Client: The target is a bacterial SnoaL-like domain-containing protein: MNTEQIAQRLVELCRQGEYEQAQVELYADDAVSIEPEGLPPEALGNVRGMDAIREKGRKFNEGIETMHGSSVSDPVVAGNWFSLSMRLDVTMKGRGRIDMSEICVYRVRDGKIVHEQFFYDVG

My starting antibody Fv, numbered sequentially along each chain, is: VH: QVQLVQSGAEVKKPGSSVKVSCKASGYNFTRLSKSWVRQAPGQGLEYLGYIHRNSGSTNYNEKFKGRVTITADKSTSTAYMELSSLRSEDTAVYYCARLRFHILFPGVIDVWGQGTMVTVSS VL: DVVMTQSPLSLPVTLGQPASISCRSSQSLLYSDGDNALNWFQQRPGQSPRRLIYKASNRDSGVPDRFSGSGSGTDFTLKISRVEAEDVGVYYCMQSVDEIPTFGQGTKLEIK

The two are predicted to dock like this:
Amino acid sequence: MNTEQIAQRLVELCRQGEYEQAQVELYADDAVSIEPEGLPPEALGNVRGMDAIREKGRKFNEGIETMHGSSVSDPVVAGNWFSLSMRLDVTMKGRGRIDMSEICVYRVRDGKIVHEQFFYDVG
Amino acid sequence: QVQLVQSGAEVKKPGSSVKVSCKASGYNFTRLSKSWVRQAPGQGLEYLGYIHRNSGSTNYNEKFKGRVTITADKSTSTAYMELSSLRSEDTAVYYCARLRFHILFPGVIDVWGQGTMVTVSS
Amino acid sequence: DVVMTQSPLSLPVTLGQPASISCRSSQSLLYSDGDNALNWFQQRPGQSPRRLIYKASNRDSGVPDRFSGSGSGTDFTLKISRVEAEDVGVYYCMQSVDEIPTFGQGTKLEIK
Repeated sequence: MNTEQIAQRLVELCRQGEYEQAQVELYADDAVSIEPEGLPPEALGNVRGMDAIREKGRKFNEGIETMHGSSVSDPVVAGNWFSLSMRLDVTMKGRGRIDMSEICVYRVRDGKIVHEQFFYDVG
Repeated sequence: QVQLVQSGAEVKKPGSSVKVSCKASGYNFTRLSKSWVRQAPGQGLEYLGYIHRNSGSTNYNEKFKGRVTITADKSTSTAYMELSSLRSEDTAVYYCARLRFHILFPGVIDVWGQGTMVTVSS
Repeated sequence: DVVMTQSPLSLPVTLGQPASISCRSSQSLLYSDGDNALNWFQQRPGQSPRRLIYKASNRDSGVPDRFSGSGSGTDFTLKISRVEAEDVGVYYCMQSVDEIPTFGQGTKLEIK
């Protein structure tokens, strides 16, 4: 798949809540996941490799009490990069209801996602 | 560096109210979620509640529900804690603290204000 | 509410000797992510609290390595391998498994 096809497939899977399937289908084994700077040290921060990315996803999913809603934009594609925005309205166990928006940026190499990076504000 | 600066000490009579301010300052910050914690003289720490930076949602320790109100002025990065129907046992140092909320981590309390002494006496 | 119980409440220690503080919770602090939501704070005389340990065993930034945390579930320990004069103060455990955290009663560390 080319970059545009990967971007569209990722958006399709995310709109269906199939985040784990997106990782299985679209990510390279050596992909990296980058969070914003300045997070507290207990945050699920920057990781390398699909084992660590899956673990970060698993920790997030296990914390969900209620998913109230989500939205994912159409992708913006340029060369081997694409971006999208995502909104999540979720109640996390023991953390209350959180409504957040982020920009997600991805790099494609050899038909696979090798880089994901998230941009959002934390106080 | 984020710094939290609180309003000055207050002396109050029983039955009155007190409103303590907490202003955040630092590079690139305009809003922070804030927790409030108190410490009676010679005693331990007791959590009062928090306010979320964006939504303005609050959650209070059940012990103080009905007497505590936490608000924020989004334009000035200032939060306020008001405690009503004051009693002598409300004499304490009141701290604000930065509360960091996100779906990837539990609520984090890491930066504390200098404290505000509130003395309740007749 | 999750009740946090510390022992001892008063801890006189000779300079250079180890210190150990226990914290027990009324409920498990194991969060869904597999980590214990247990924090340790230090409050030096006349100062605001400072976080030392997060997730039961991880030192916060700038915390000397003589401080260590351990434990899981309901039983947790803060250790100071060699007490220094600057370590005088009150130590608190705090649970953050719930939206409204709760603190232990505090342990006052003194140099004897």

Consultant: Every structure and binding verdict here is a prediction drawn from a modeled interface, not a measurement.

Client: Light Ser32, in CDR-L1, rests against target Glu62 and hydrogen-bonds to its backbone. So if I change serine 32 to arginine, does predicted binding go down?

Consultant: No, it holds about steady, and the parent sequence stays. The arginine reaches target Leu44 and Lys59 but sits near the like charge of target Arg95, while light Tyr31 loses its hydrogen bonds. Gains and losses may cancel.

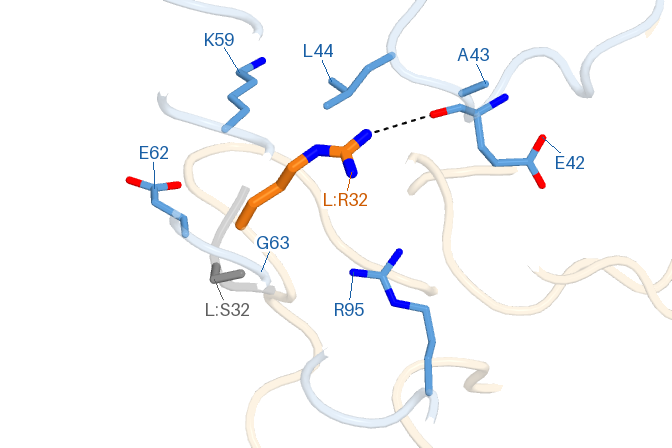
Light serine 32 to arginine, with the old side chain gray, the new one orange, and target residues including Leu44, Lys59, Glu62 and Arg95 blue. Here and below, any dashes link polar atoms that lie close in one sampled model; the text follows the consensus of the predictions, so the two can differ.

Client: Light Glu99, in CDR-L3, makes a backbone hydrogen bond with target Gly94 and lies against Arg95 and Gly96. Is the glutamate 99 to leucine variant a stronger binder than the parent sequence?

Consultant: No, it is predicted to be far weaker. No reliable bound arrangement emerges, so the cause is uncertain. An acidic side chain may suit the surroundings of target Arg95 better than a greasy one.

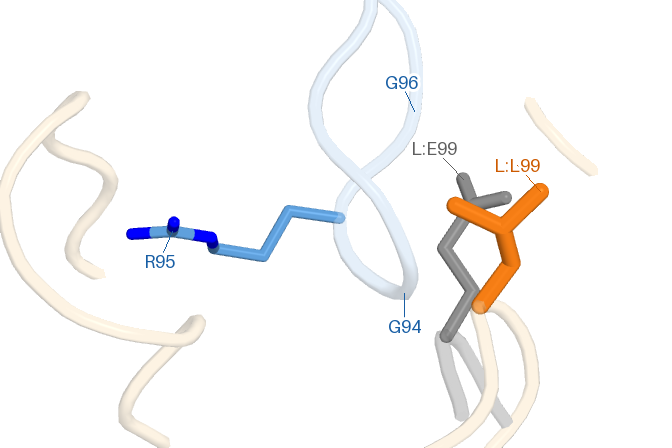
Light glutamate 99 to leucine, beside target Gly94, Arg95 and Gly96.

Client: Heavy His102, in CDR-H3, touches target Met100, Tyr120 and Val122. Should histidine 102 to tryptophan go into the affinity-maturation round?

Consultant: No; it seems to undermine modeled binding. Tryptophan keeps target Met100 and Tyr120 and adds a backbone hydrogen bond to Arg95, but loses Val122. Light Glu99 also slips off target Gly96. The larger ring may fit only by shifting the loop.

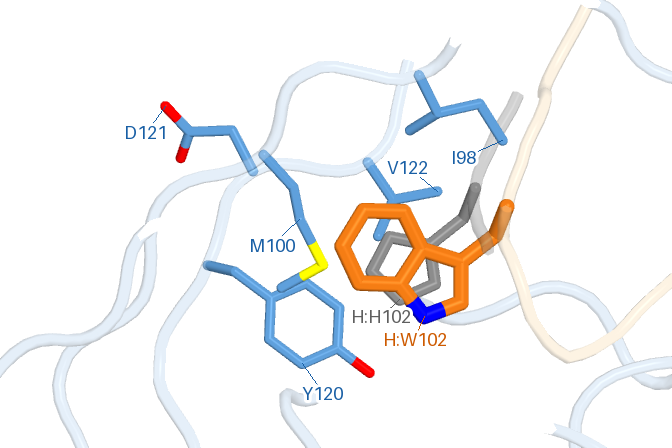
Heavy histidine 102 to tryptophan, with target Met100, Tyr120 and Val122.

Client: Heavy Arg100, also in CDR-H3, hydrogen-bonds to the backbone of target Gly38 and leans on Pro40. Say we change arginine 100 to tyrosine. Gain, loss, or no real change in binding?

Consultant: A large predicted loss. Tyrosine touches target Pro40 and Val122, but the Gly38 bond disappears and contacts reshuffle along CDR-H3. Arginine's long, flexible hydrogen-bond donor probably reaches a backbone carbonyl that a rigid ring cannot.

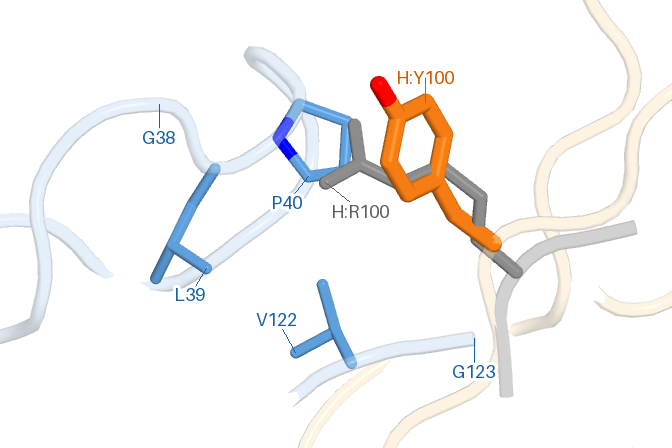
Heavy arginine 100 to tyrosine, with target Gly38, Pro40 and Val122.

Client: Back at heavy His102, against target Met100, Tyr120 and Val122, is histidine 102 to phenylalanine an upgrade over the parent sequence?

Consultant: No, it's a steep predicted downgrade, with no trustworthy pose to inspect. Phenylalanine offers a flat ring without histidine's nitrogens, so I suspect that being aromatic is not enough here.

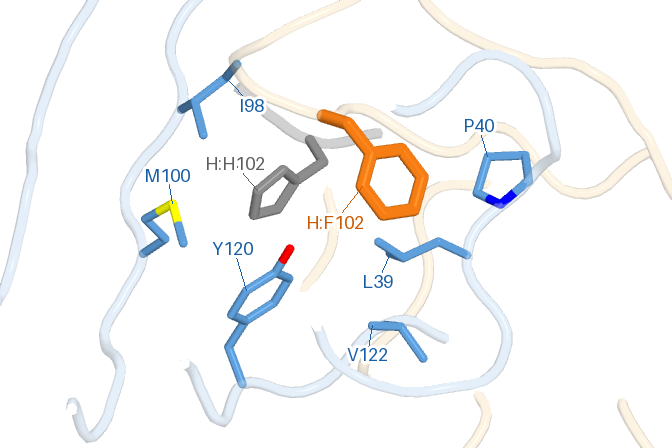
Heavy histidine 102 to phenylalanine, with target Pro40, Met100 and Tyr120.

Client: Light Ser32 still has its bond to the target Glu62 backbone. Can the serine 32 to methionine variant out-bind the parent sequence?

Consultant: No, it falls short in the prediction. Methionine trades target Glu62 for Lys59, while light Tyr31 stops packing against target Arg95 and heavy His102 leaves target Val122. Unlike arginine, it doesn't reach target Leu44, so it may recover too little for the lost bond.

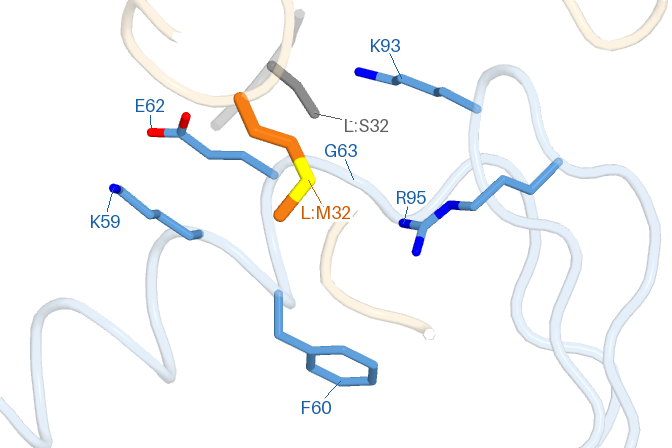
Light serine 32 to methionine, near target Lys59, Glu62 and Arg95.

Client: Heavy Phe101, in CDR-H3, only grazes target Arg95 and Val122. So if I change phenylalanine 101 to leucine, does binding go down?

Consultant: No, predicted binding goes up, and this variant becomes the parent sequence. Leucine merely brushes target Val122, while heavy Arg53 in CDR-H2 gains packing against target Asp121. The benefit may be indirect, with a smaller side chain letting the neighboring loops settle.

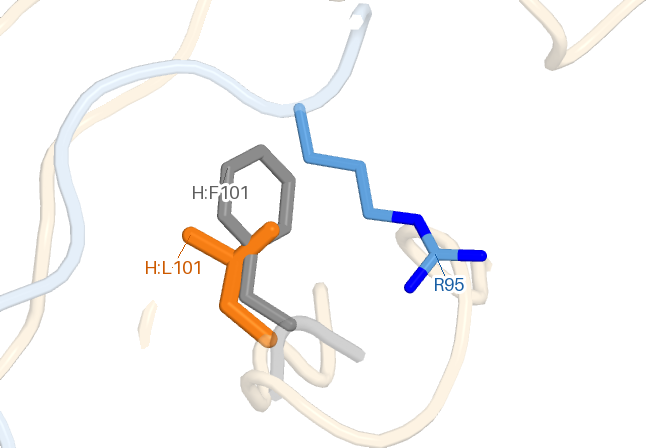
Heavy phenylalanine 101 to leucine, beside target Arg95.

Client: In this new parent sequence, heavy His102 still meets target Met100, Tyr120 and Val122. Is the histidine 102 to threonine variant a stronger binder?

Consultant: No, it is modeled as weaker. Threonine only skims target Ile98 and Asp121. Heavy Ile103 and Leu104 pick up contacts, but heavy Phe105 loses target Glu42 and Val122. Threonine is probably too short to fill histidine's place.

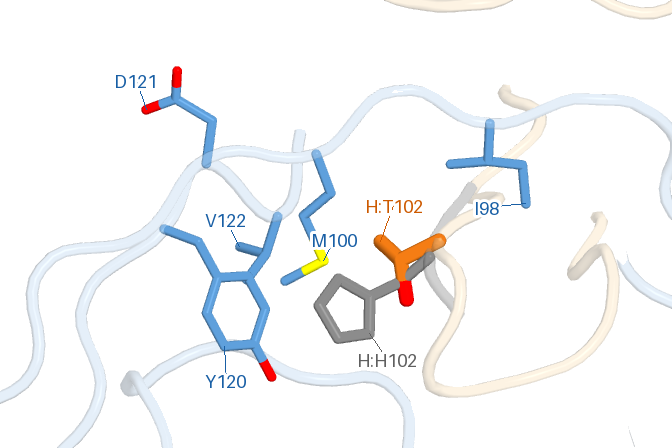
Heavy histidine 102 to threonine, with target Ile98, Met100, Tyr120 and Asp121.

Client: Heavy Val108, in CDR-H3, sits against target Pro40 and Glu42. Should valine 108 to tryptophan go into the maturation round?

Consultant: No; it is expected to undermine binding severely. The complex has no dependable predicted geometry, so I can only infer that the space beside this target loop is too tight for so bulky a ring.

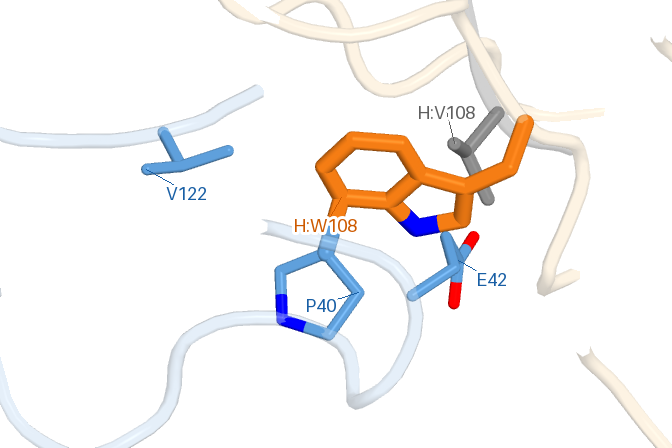
Heavy valine 108 to tryptophan, with target Pro40, Glu42 and Val122.

Client: Say we engineer heavy histidine 102 to valine, replacing the ring that touches target Met100, Tyr120 and Val122. Gain, loss, or no real change?

Consultant: A predicted loss. Valine keeps only a glancing contact with target Val122. Light Asp35 gains a salt bridge to target Lys59, but heavy Arg100 loses a hydrogen bond that the parent sequence makes to the target Gly123 backbone. As with threonine, a short branched side chain seems to leave the patch uncovered.

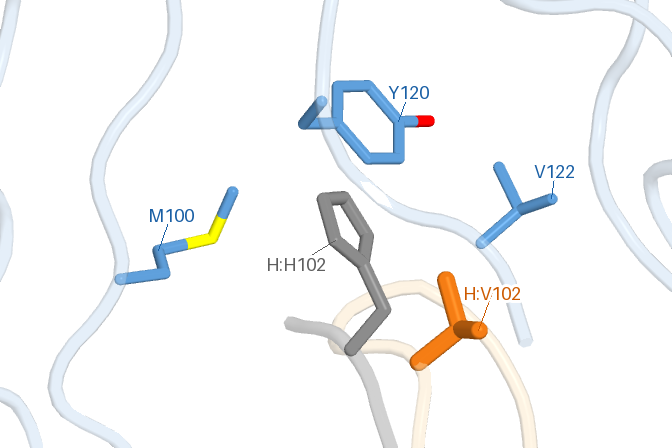
Heavy histidine 102 to valine, with target Met100, Tyr120 and Val122.

Client: Light Tyr54, a framework residue, lies against target Pro41 and Glu42. Is tyrosine 54 to arginine an upgrade for binding?

Consultant: No, it's a computed downgrade. Arginine touches the same residues without forming a salt bridge to target Glu42, and heavy Arg53 adds contact with target Gly123. Those contacts don't explain the drop, though an aromatic ring may cover a proline better.

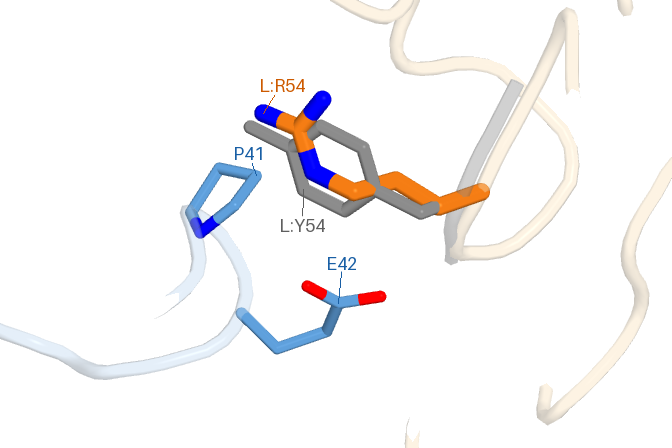
Light tyrosine 54 to arginine, beside target Pro41 and Glu42.

Client: Heavy Leu104, in CDR-H3, currently makes only faint contact with target Glu35, Phe60, Arg95 and Tyr120. Can the leucine 104 to aspartate variant out-bind the parent sequence?

Consultant: No, it roughly ties in the prediction, so leucine stays. Aspartate lands near the like charge of target Glu35, and heavy Arg100 loses its bond to target Gly123. Both look unfavorable, but so loosely packed a position may have room to accommodate the charge.

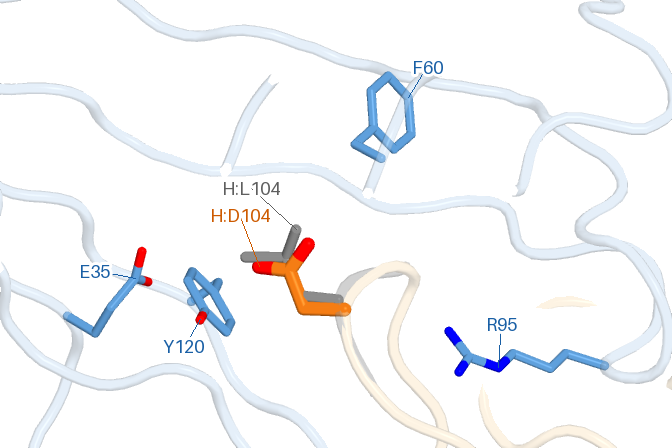
Heavy leucine 104 to aspartate, with target Glu35, Phe60, Arg95 and Tyr120.

Client: Light Asp33, in CDR-L1, touches target Lys59 and forms a salt bridge with target Arg95. If I change aspartate 33 to lysine, does binding go down?

Consultant: No, modeled binding goes up, and the swap joins heavy Leu101 in the parent sequence. Lysine gives up the salt bridge and hardly reaches target Lys59 and Glu62. Heavy His102 and Phe105 leave target Val122, and light Tyr31 loses its bond to target Lys93. In return, heavy Leu104 gains packing with target Glu35 and a backbone hydrogen bond with Leu44, and heavy Arg53 meets target Gly123. The benefit plausibly comes from this reseating of the interface.

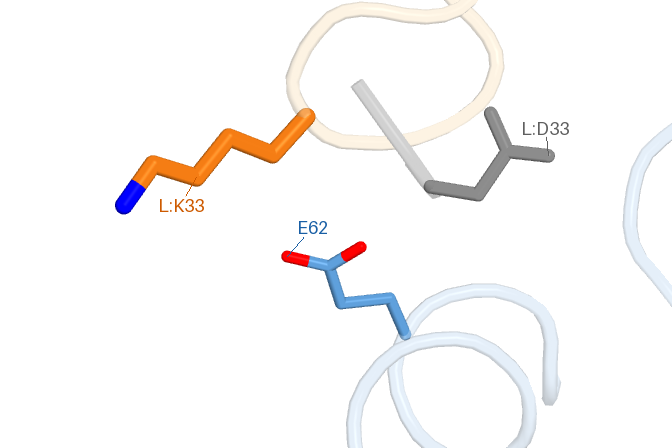
Light aspartate 33 to lysine near target Glu62, with the old binder laid onto the new pose.

Client: Heavy Arg100 now bonds to the backbones of target Gly38 and Gly123 and rests on Pro40. On this background, is the arginine 100 to tyrosine variant a stronger binder?

Consultant: No, it is again predicted to be far weaker. Tyrosine contacts target Pro40 and Val122 but makes neither bond, and heavy Arg53 and His102 lose their bonds to target Asp121 and Arg95, respectively. The same result on both backgrounds suggests that arginine anchors the loop.

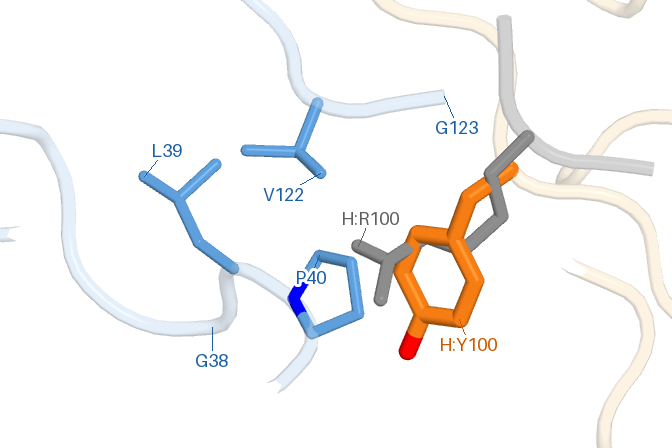
Heavy arginine 100 to tyrosine, with target Gly38, Pro40, Val122 and Gly123.

Client: Heavy His102 now touches target Met100 and Tyr120, with a backbone hydrogen bond to Arg95. Should histidine 102 to leucine go into the maturation round?

Consultant: No; it seems to weaken predicted binding sharply. Leucine keeps the backbone bond but abandons target Met100 and Tyr120 for Pro40, and heavy Leu104 loses its newly gained contacts. Taken together, the swaps here suggest that the site prefers a compact, flat, polar ring.

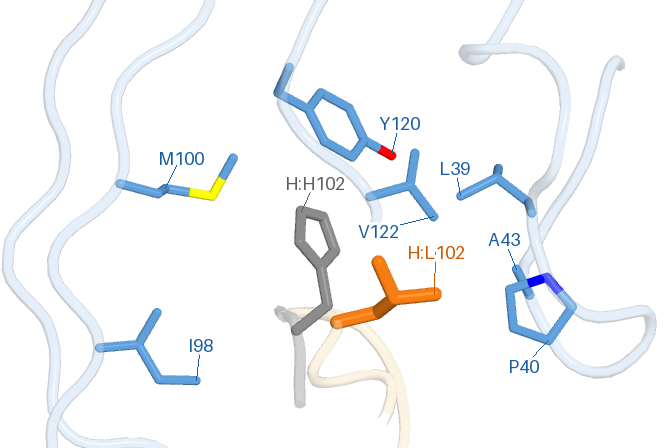
Heavy histidine 102 to leucine, with target Pro40, Met100 and Tyr120.

Client: Light Ser32 now just brushes target Lys59 and Glu62. Say we engineer serine 32 to threonine. Gain, loss, or no real change?

Consultant: A loss in computed binding. Threonine brushes the same residues and no other contacts change, so the interface offers no clear explanation. Size alone is a doubtful reason, given that arginine is tolerated in the starting sequence.

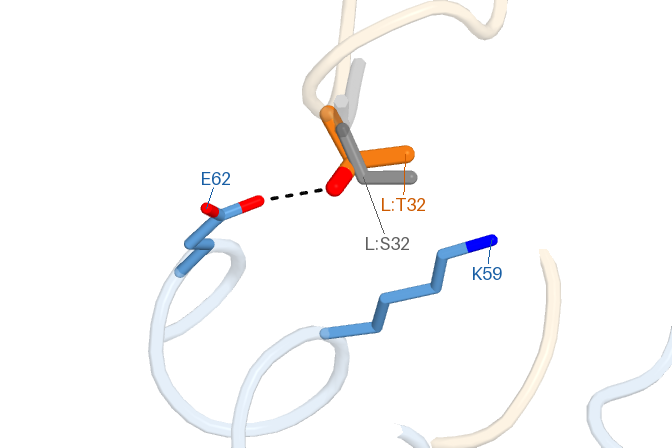
Light serine 32 to threonine, near target Lys59 and Glu62.

Client: Heavy Gly107, in CDR-H3, scarcely meets target Arg95. Is glycine 107 to proline an upgrade over the parent sequence?

Consultant: Yes, it's a predicted upgrade, and it is carried forward. Proline settles against target Arg95 with the other contacts unchanged. Its ring supplies surface that glycine lacks, and may also stiffen the loop in its bound shape.

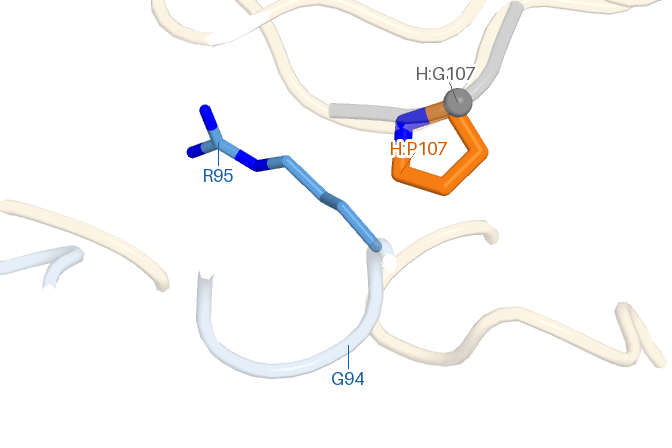
Heavy glycine 107 to proline, beside target Gly94 and Arg95.

Client: Which design comes out best overall?

Consultant: The one combining heavy phenylalanine 101 to leucine, light aspartate 33 to lysine and heavy glycine 107 to proline. It is predicted to bind far better than the start, with a confidently modeled interface: VH: QVQLVQSGAEVKKPGSSVKVSCKASGYNFTRLSKSWVRQAPGQGLEYLGYIHRNSGSTNYNEKFKGRVTITADKSTSTAYMELSSLRSEDTAVYYCARLRLHILFPPVIDVWGQGTMVTVSS VL: DVVMTQSPLSLPVTLGQPASISCRSSQSLLYSKGDNALNWFQQRPGQSPRRLIYKASNRDSGVPDRFSGSGSGTDFTLKISRVEAEDVGVYYCMQSVDEIPTFGQGTKLEIK

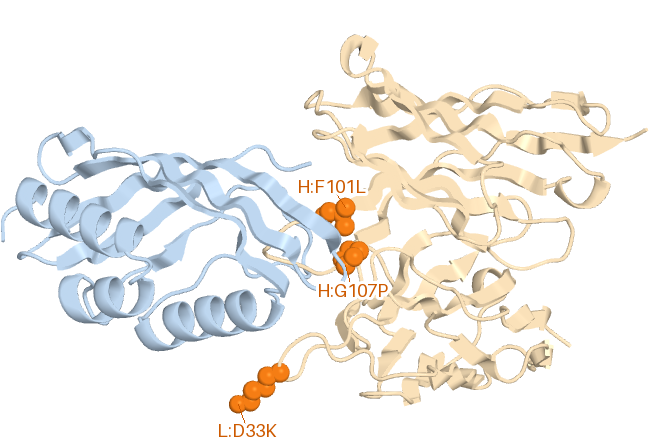
The whole final complex, with the target pale blue, the binder pale orange, and side chains that differ from the start as orange spheres.

Client: So what does this target want from a binder?

Consultant: The predictions favor an interface centered on heavy CDR-H3: arginine at 100 to bond with the target Gly38 and Gly123 backbones, histidine at 102 against target Met100 and Tyr120, and a compact valine at 108 beside target Pro40. Heavy Ile103 covers the hydrophobic target patch of Phe60, Met92, Ile98 and Met100, and heavy Phe105 lies along target Pro40, Glu42 and Ala43, though no swap tests either.

On the light chain, they favor glutamate at 99 beside target Gly94 to Gly96 and tyrosine at 54 over target Pro41. Light Asp35 and Arg51, both untested, add salt bridges to target Lys59 and Glu42, respectively.

The modeled gains lie around that core, with leucine at heavy 101, proline at heavy 107 and lysine at light 33. The predictions argue against tyrosine at heavy 100, larger rings or branched side chains at heavy 102, tryptophan at heavy 108, leucine at light 99, arginine at light 54, and methionine or threonine at light 32.